# A nanobody against a DnaA N-terminal domain-containing protein

The starting design is a nanobody (VHH) that sits on a largely helical surface of its target, a DnaA N-terminal domain-containing protein from Bacillota. All structures and outcomes here are computed predictions, and real binding may differ.

Target sequence: MDYNEKQNAGNASTFGMKTEEYVAENSDAILERVKEYCRERMTEAVYDFYIKDLKVTGVTRYMTITLVVRSKFTLAVVSDRYGKMLEEAFEAVLGTAVHLQFETALEAESKNERS

Starting nanobody: QVQLQESGGGLVQAGGSLKLSCTASGLTDGTLILGWFRQIARKKREFVASITYRGTLTNYLDSVKGRFIISRDDAKNTLYLQMNSLKPEDTAVYYCAARVLLRRRGGYRYEDYWGQGTQVTVSS

Folding the sequences together gives this model.
Amino acid sequence: MDYNEKQNAGNASTFGMKTEEYVAENSDAILERVKEYCRERMTEAVYDFYIKDLKVTGVTRYMTITLVVRSKFTLAVVSDRYGKMLEEAFEAVLGTAVHLQFETALEAESKNERS
Amino acid sequence: QVQLQESGGGLVQAGGSLKLSCTASGLTDGTLILGWFRQIARKKREFVASITYRGTLTNYLDSVKGRFIISRDDAKNTLYLQMNSLKPEDTAVYYCAARVLLRRRGGYRYEDYWGQGTQVTVSS
């Protein structure tokens, strides 16, 4: 039982930080590893078109991670076809389950302008 | 290989200041967070301060907040802890630490790396 927590990269309590803040601050490094996970499990063409350009725009309570996709067209394919693989990839890297939300660049820009 | 080395410890009177340094080598883009910890005699090692590697988000132990300041100098690969208004209860061995996310055969994992420690002694 003592050993089960060593694989949880999302556990920031040792360094005095809340998990969601810790993950948000490190989202680029985490997403890079998620992309590596995906790249090994698909063709280069699929990776380049659907996965390569993903970005994290937010991490909120209950480990909800928001990903930006390049267009409305790719949004449907990414969420429907690759959403489960992406959740598995985040879990493999972080050691804990996540919830994914997807948005387009236009939606992300609208939120930034309001804030 | 990640290696961390502390310096700057010593003897200081209560109310005084010290600045600890931690030089780092081998840090990668998987480095997530850097921090300072301390071990007071006969107690478990405790968290003191942390800073995210890619950002400037900091956290502090409540009892040092306002007195201690963590910072980094990326050009020198050095982490600092400025300790002001020191009290006898701050006497401890201070450790630098880093958490790094690594790709390993069989999956992904994080590892914590520690320096050797530097003694800080605060006299009354």
């Amino acid at each position: 039982m003592d050993y089960n927590e060593k694989q949880n990269a999302g556990n920031a309590s040792t360094f005095g930080m809340k998990t969601e803040e810790y993950v948000a601050e490190n989202s680029d490094a985490i997403l890079e590893r998620v992309k590596e996970y995906c790249r090994e499990r698909m063709t280069e063409a699929v990776y380049d078109f659907y996965i390569k350009d993903l970005k994290v725009t937010g991490v909120t309570r209950y480990m909800t991670i928001t990903l930006v996709v390049r267009s409305k067209f790719t949004l449907a394919v990414v969420s429907d076809r690759y959403g489960k693989m992406l959740e598995e990839a985040f879990e493999a890297v972080l050691g804990t389950a996540v919830h994914l939300q997807f948005e387009t660049a236009l939606e992300a820009e609208s939120k930034n302008e309001r804030s | 290989q990640v290696q961390l080395q502390e310096s700057g410890g010593g003897l200081v009177q209560a109310g005084g200041s010290l600045k600890l340094s931690c030089t780092a080598s081998g840090l990668t883009d998987g480095t997530l967070i850097l921090g300072w910890f301390r071990q007071i005699a006969r107690k478990k090692r405790e968290f003191v301060a942390s800073i995210t590697y890619r950002g400037t988000l900091t956290n502090y132990l409540d009892s040092v907040k306002g007195r201690f300041i963590i910072s980094r100098d990326d050009a020198k690969n050095t982490l600092y802890l400025q300790m002001n208004s020191l009290k006898p209860e701050d006497t401890a061995v201070y450790y630098c630490a880093a958490r790094v996310l690594l790709r390993r055969r069989g999956g992904y994992r994080y590892e914590d790396y520690w320096g050797q420690g530097t003694q800080v002694t605060v006299s009354s």

Numbering is sequential along each chain and follows no antibody scheme. The nanobody's Ile33, Phe37, Phe47, Ser50, Ala97 and Arg99 gather around target Phe15. CDR1 lies against target Tyr22 and Asn26, CDR2 covers target Met17 and Glu25, and CDR3 reaches target Arg33, Glu36 and Glu40. Each candidate mutates the parent, meaning the best nanobody so far.

## 1. R103N

Arg103 in CDR3 forms salt bridges with target Glu36 and Glu40. Changing it to asparagine is expected to hurt. Asn103 hydrogen bonds to target Glu36 but loses Glu40, and a short, neutral amide probably suits this acidic patch less well than a long cation.

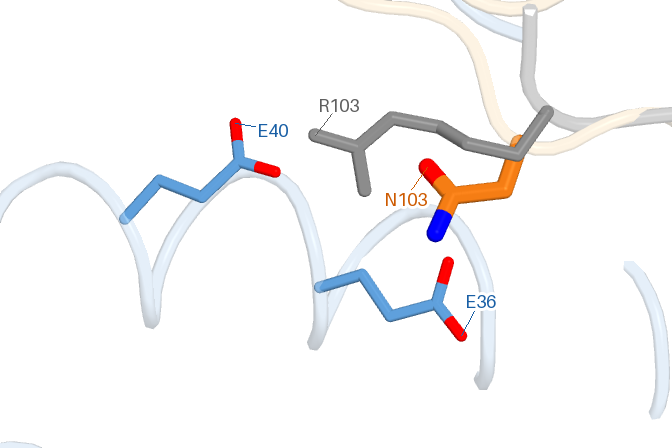
R103N beside target Glu36 and Glu40, with the old side chain gray, the new one orange and target residues blue. Only one of the repeated predictions is pictured each time, with dashes for its possible hydrogen bonds; the text goes by what most predictions agree on, which may be fewer bonds.

## 2. L34F+G35I+R99V

Leu34 and Gly35 in CDR1 graze target Phe15, while Arg99 in CDR3 rests against that ring and hydrogen bonds to the backbone of target Asn11. Together the mutations are expected to hurt badly. The nanobody cannot be placed reliably, so crowding from the larger CDR1 side chains is only a guess.

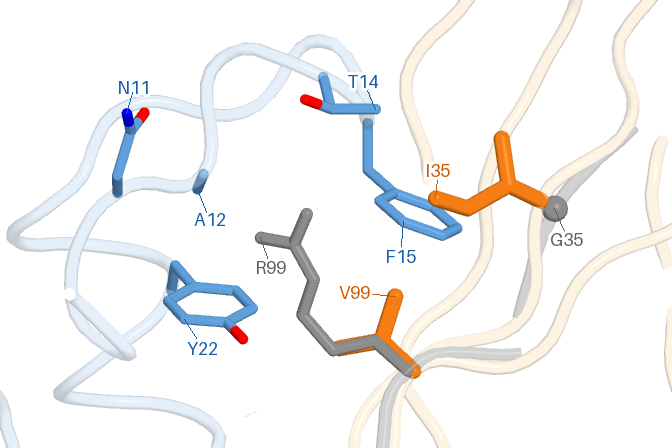
R99V and G35I laid onto the parent's pose, near target Asn11, Phe15 and Tyr22.

## 3. G30A+G55Y+R99I

The nanobody's Gly30 and Gly55 lightly touch target Arg33 and Glu25, respectively, and its Arg99 meets target Asn11 and Phe15. This set is expected to hurt greatly, and its binding geometry is uncertain. Replacing glycines may strain the loops, or isoleucine may lack the reach needed at position 99.

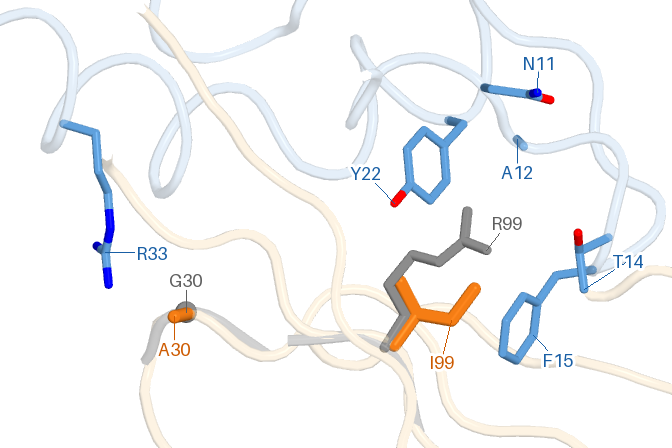
R99I and G30A laid onto the parent's pose, near target Asn11, Phe15 and Arg33.

## 4. I33Y+R104L+Y110L

Ile33 in CDR1 nestles among target Phe15, Met17 and Tyr22. In CDR3, Arg104 has no lasting partner and Tyr110 lies along target Gln7, Asn8 and Ala9. The combination is expected to hurt severely. No dependable complex emerges; tyrosine may be too large for position 33, but its effect is not isolated.

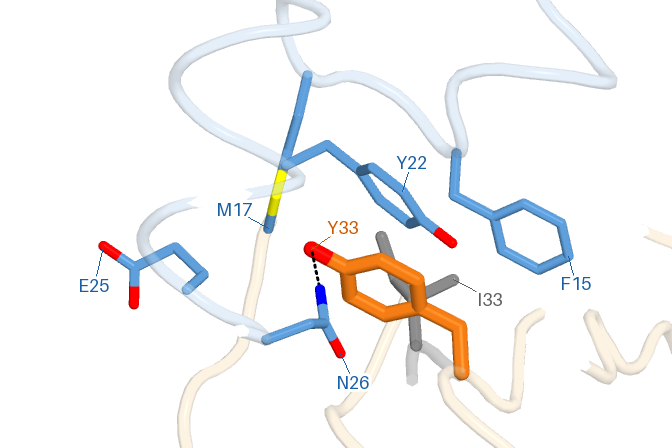
I33Y among target Phe15, Met17 and Tyr22.

## 5. T31N+R54M+Y108W

On the nanobody, Thr31 brushes target Asn26 and Arg54 touches target Ala29. Its Tyr108 leans on target Arg33 and Val93 and hydrogen bonds to the Arg33 backbone. Mutating all three is expected to hurt badly. The placement is too uncertain for contacts to explain why.

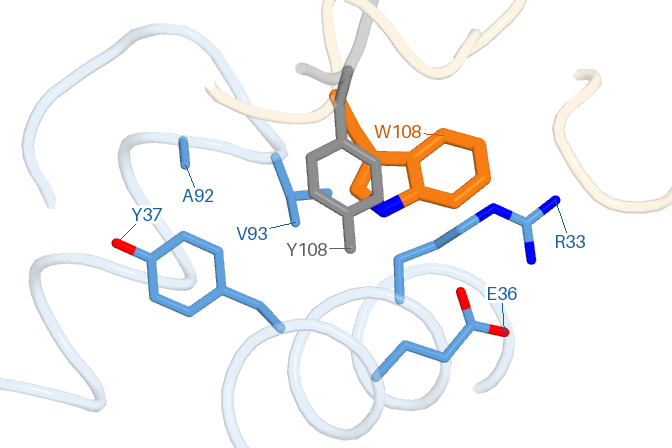
Y108W near target Arg33, Tyr37 and Val93.

## 6. R103Q+Y108W+Y110M

In CDR3, Arg103 pairs with target Glu36 and Glu40, Tyr108 meets target Arg33 and Val93, and Tyr110 follows target Gln7 to Ala9. These mutations are expected to hurt. Gln103 has no stable contact, Trp108 touches target Arg33 without the hydrogen bond, and Met110 moves to target Leu94. The nanobody's Arg99 also loses its bond to target Asn11, so lost polar contacts are a plausible cause.

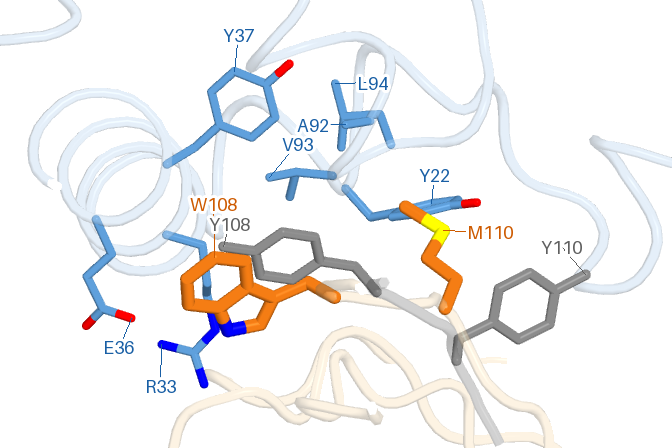
Y108W and Y110M near target Arg33, Val93 and Leu94.

## 7. R103P

Proline replaces the nanobody's Arg103, the partner of target Glu36 and Glu40. The mutation is expected to hurt. Pro103 makes no lasting contact with the target. Asparagine, glutamine and proline all give up the salt bridges, which suggests that positive charge matters here.

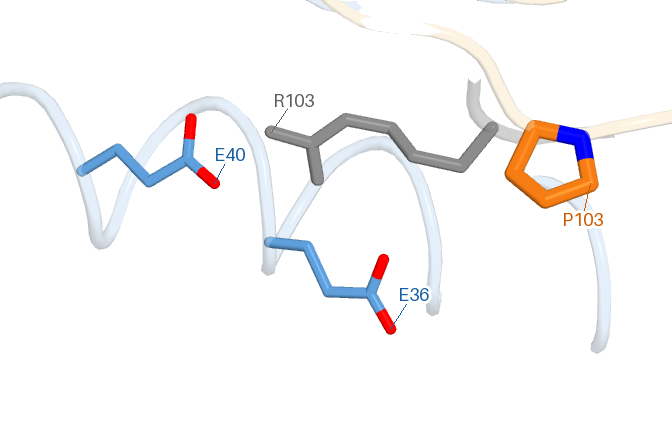
R103P beside target Glu36 and Glu40.

## 8. R99Y

Arg99 in CDR3 contacts target Phe15 and bonds to the backbone of target Asn11. Tyrosine here is expected to help, and this candidate becomes the parent.

Tyr99 gives up that bond but lies against both Phe15 and Tyr22 of the target. The nanobody's Tyr110 gains contact with target Leu94 and a hydrogen bond to the Val93 backbone, while its Phe37 and Asn59 release target Thr14 and Met17, respectively. A ring probably fits between the target's aromatic side chains better than a flexible, charged arginine.

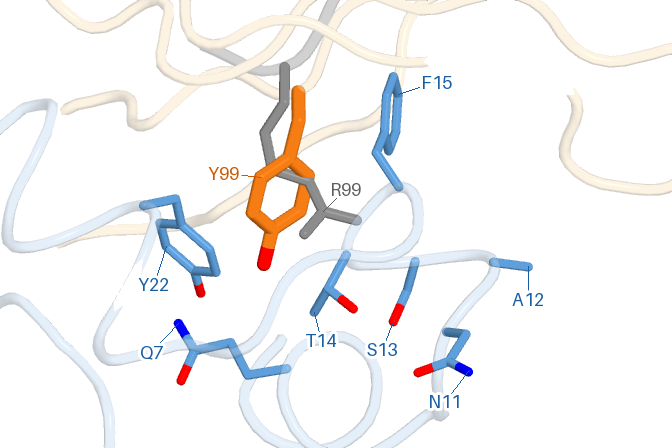
R99Y with target Asn11, Phe15 and Tyr22.

## 9. L32M+Y110F+D112N

Leu32 in CDR1 touches target Tyr22 and Asn26, with a backbone hydrogen bond to the latter. In CDR3, Tyr110 engages target Val93 and Leu94, and Asp112 grazes target Phe15. The set is expected to help, and all three mutations are carried forward.

Met32 keeps the old contacts and adds target Ile30. Phe110 loses the hydrogen bond but spans target Tyr22 and Leu94, while Asn112 makes only glancing contacts. Fuller nonpolar packing around target Tyr22 may explain the gain, though no single mutation can be credited.

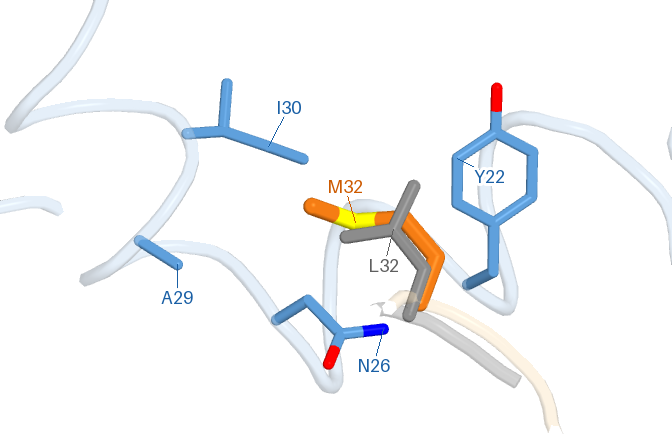
L32M with target Tyr22, Asn26 and Ile30.

## 10. I33V+Y99F+Y108H

The parent's Ile33 touches target Phe15, Met17 and Tyr22. Its Tyr99 now also lies along target Gly10 to Ala12, bonding to the Ala12 backbone, and its Tyr108 hydrogen bonds to target Arg33 and Glu36. These substitutions are expected to hurt.

Val33 keeps the same partners, but Phe99 retains only target Phe15 and Tyr22, and His108 makes neither hydrogen bond. The nanobody's Arg103 also loses target Glu40. The tyrosine hydroxyls may therefore matter, although neither is tested alone.

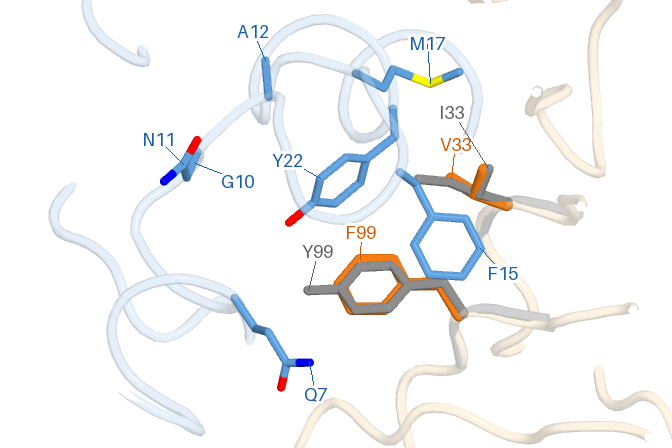
Y99F and I33V near target Ala12, Phe15, Met17 and Tyr22.

## 11. T52L+Y99S+N112S

Thr52 in CDR2 touches target Met17 and Tyr22 and hydrogen bonds to target Glu25. In CDR3, Tyr99 spans target Phe15 and Tyr22, and Asn112 skims the target nearby. Changing all three is expected to hurt greatly. No reliable arrangement is predicted, perhaps because a ring and a polar anchor disappear together.

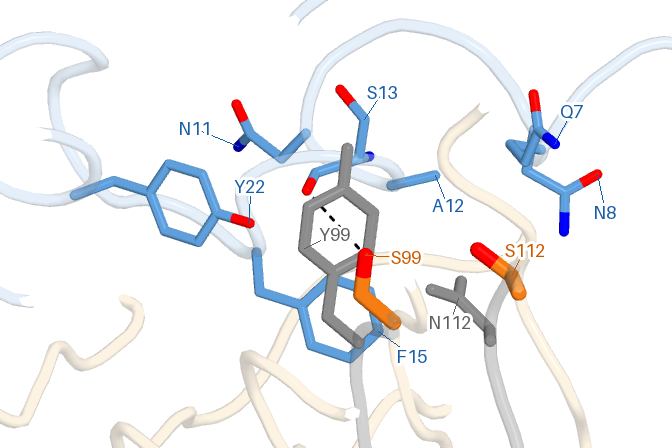
Y99S and N112S near target Asn11, Phe15 and Tyr22.

## 12. S50R

Ser50 in CDR2 sits against target Phe15 and hydrogen bonds to its backbone. Arginine is expected to hurt badly. Arg50 keeps those contacts, reaches target Met17 and adds a salt bridge with target Glu25. However, the nanobody's Met32 loses its backbone bond to target Asn26, and its Arg54 and Leu57 part from target Asn26 and Met17. The added bulk seems to unsettle its neighbors more than a salt bridge can repay.

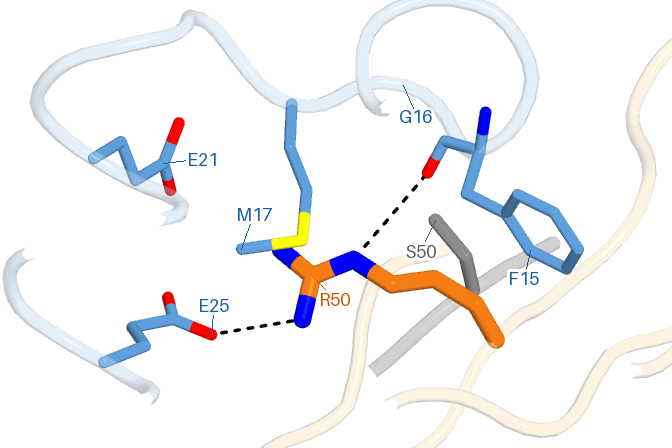
S50R with target Phe15, Met17 and Glu25.

## 13. Y53R+Y99V+F110V

Tyr53 in CDR2 brushes target Asn26. In CDR3, Tyr99 and Phe110 share target Tyr22 and reach target Phe15 and Leu94, respectively. Replacing these rings is expected to hurt severely. The complex is poorly defined, but valines are plausibly too short to cover the same surface.

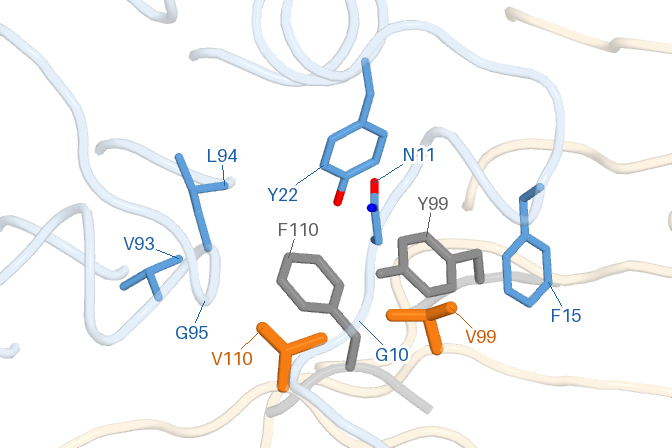
Y99V and F110V near target Phe15, Tyr22 and Leu94.

## 14. T52W

The nanobody's Thr52 lies among target Met17, Tyr22 and Glu25, hydrogen bonding to the glutamate. Tryptophan alone is expected to hurt greatly, leaving no trustworthy placement. Like leucine in candidate 11, it adds bulk and removes the hydroxyl, so this site probably prefers a small polar residue.

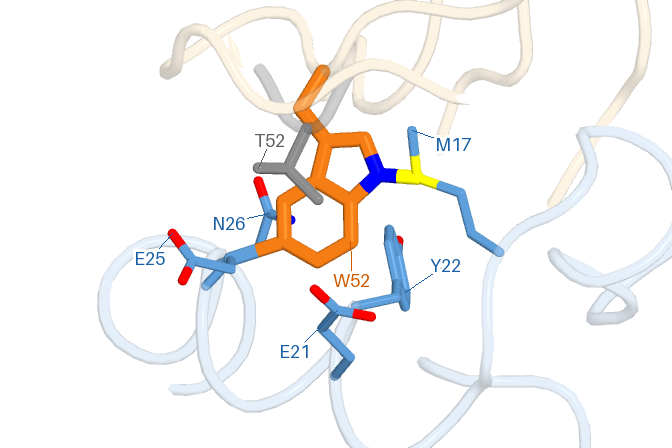
T52W among target Met17, Tyr22 and Glu25.

## 15. A98L+Y99G+N112L

In CDR3, Ala98 and Asn112 graze target Phe15, while Tyr99 contacts target Gly10 to Ala12, Phe15 and Tyr22. The combination is expected to hurt badly. Leu112 now presses on target Phe15, but Leu98 and Gly99 hardly reach it, and the nanobody's Ile33 loses target Tyr22. New contacts here and elsewhere apparently cannot replace the missing ring.

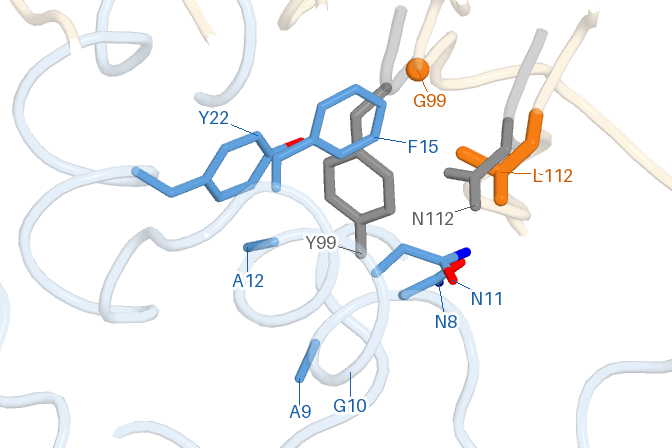
N112L and Y99G near target Asn11, Phe15 and Tyr22.

## 16. T28G

Thr28 in CDR1 has only a faint contact with target Arg33. Glycine is expected to make little difference, and the parent stays. Gly28 has no stable partner, and the nanobody's Arg54 leaves target Asn26 and Ala29, suggesting that these contacts contribute little.

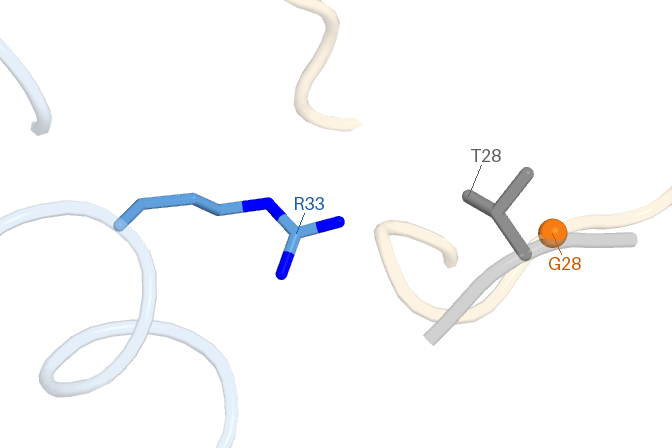
T28G beside target Arg33.

## 17. S50A+G55D+L101K

In CDR2, Ser50 bonds to the backbone of target Phe15 and Gly55 skims target Glu25. Leu101 in CDR3 rests on target Arg33 and Val93. These mutations are expected to hurt severely, and no clear binding mode remains. Alanine removes a hydroxyl, while aspartate and lysine would each approach a like charge; any of these could contribute.

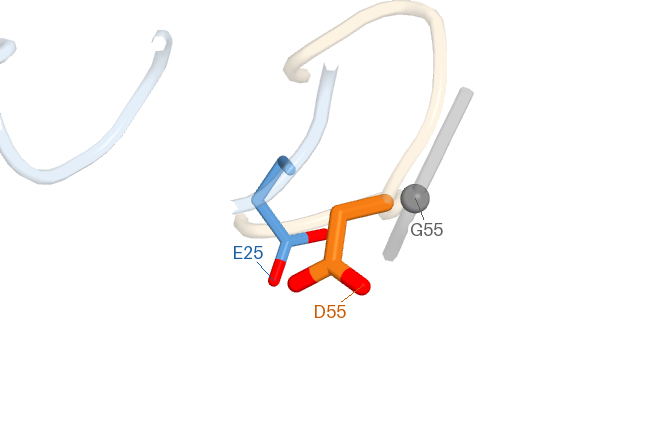
G55D laid onto the parent's pose, beside target Glu25.

## 18. L101Y

The nanobody's Leu101 lies against target Arg33 and Val93. Tyrosine in its place is expected to hurt greatly. With no reliable complex to inspect, one inference is that this space suits a compact nonpolar side chain, which would also fit the result with lysine in candidate 17.

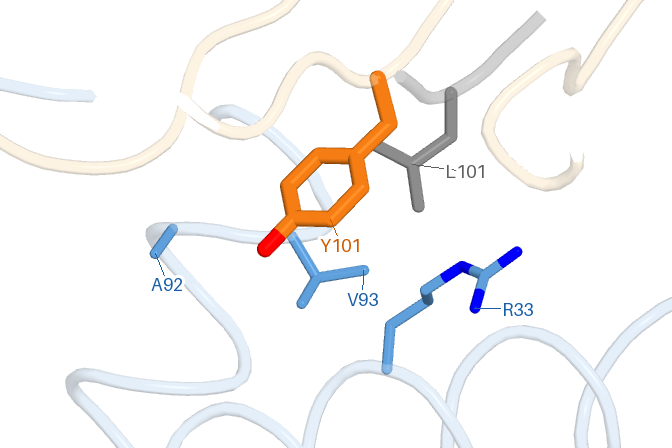
L101Y near target Arg33, Ala92 and Val93.

## 19. R54Q+G107R+R109Y

Arg54 in CDR2 touches target Asn26 and Ala29, whereas Gly107 and Arg109 in CDR3 have no lasting target contact. The set is expected to help, and it becomes the parent.

Gln54 touches target Asn26 and forms a backbone hydrogen bond with it, while Arg107 and Tyr109 still lack stable partners. The nanobody's Leu57 gains a backbone hydrogen bond to target Glu25 and its Tyr108 reaches target Ala92, although its Arg103 nears the like charge of target Arg41. The loops may simply sit better, but each mutation's share is unknown.

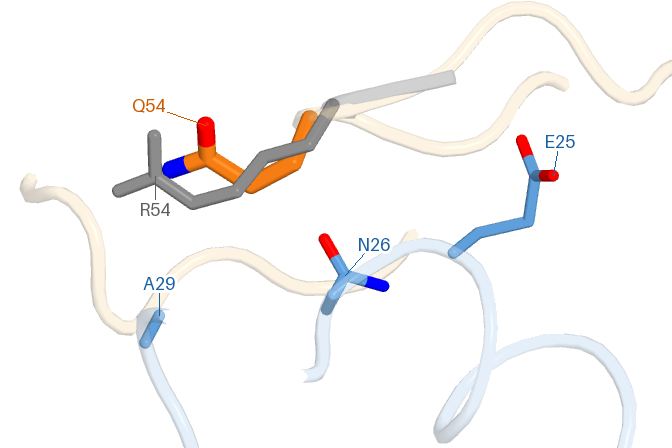
R54Q with target Glu25, Asn26 and Ala29.

## What the predictions favor

The best design is candidate 19, which carries L32M+R54Q+R99Y+G107R+R109Y+Y110F+D112N. It is predicted to be far better than the start, with a confidently modelled interface.

Final nanobody: QVQLQESGGGLVQAGGSLKLSCTASGLTDGTMILGWFRQIARKKREFVASITYQGTLTNYLDSVKGRFIISRDDAKNTLYLQMNSLKPEDTAVYYCAAYVLLRRRGRYYFENYWGQGTQVTVSS

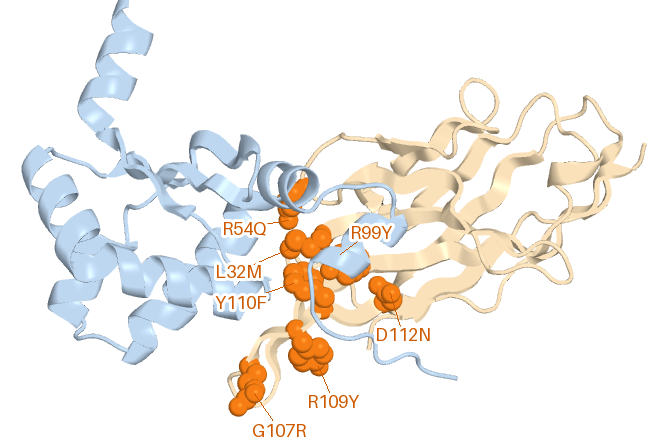
The final complex, with the target pale blue, the nanobody pale orange and side chains that differ from the start as orange spheres.

The predictions favor an aromatic and nonpolar enclosure for target Phe15 and Tyr22, built from the nanobody's Met32, Ile33, Phe37, Phe47, Ala97, Tyr99 and Phe110. Tyr99 has the clearest support, since it is the only improvement tested alone.

Around this core, they favor small hydroxyl-bearing residues at nanobody positions 50 and 52, bonding to the target's Phe15 backbone and to Glu25. In CDR3 they favor Leu101 and Tyr108 against target Arg33 and Val93, and a positive Arg103 facing target Glu36 and Glu40.

They argue against added bulk at nanobody positions 50, 52 and 101, and against removing the charge at 103. Small or branched residues at 99 also fare poorly, though they appear only alongside other mutations.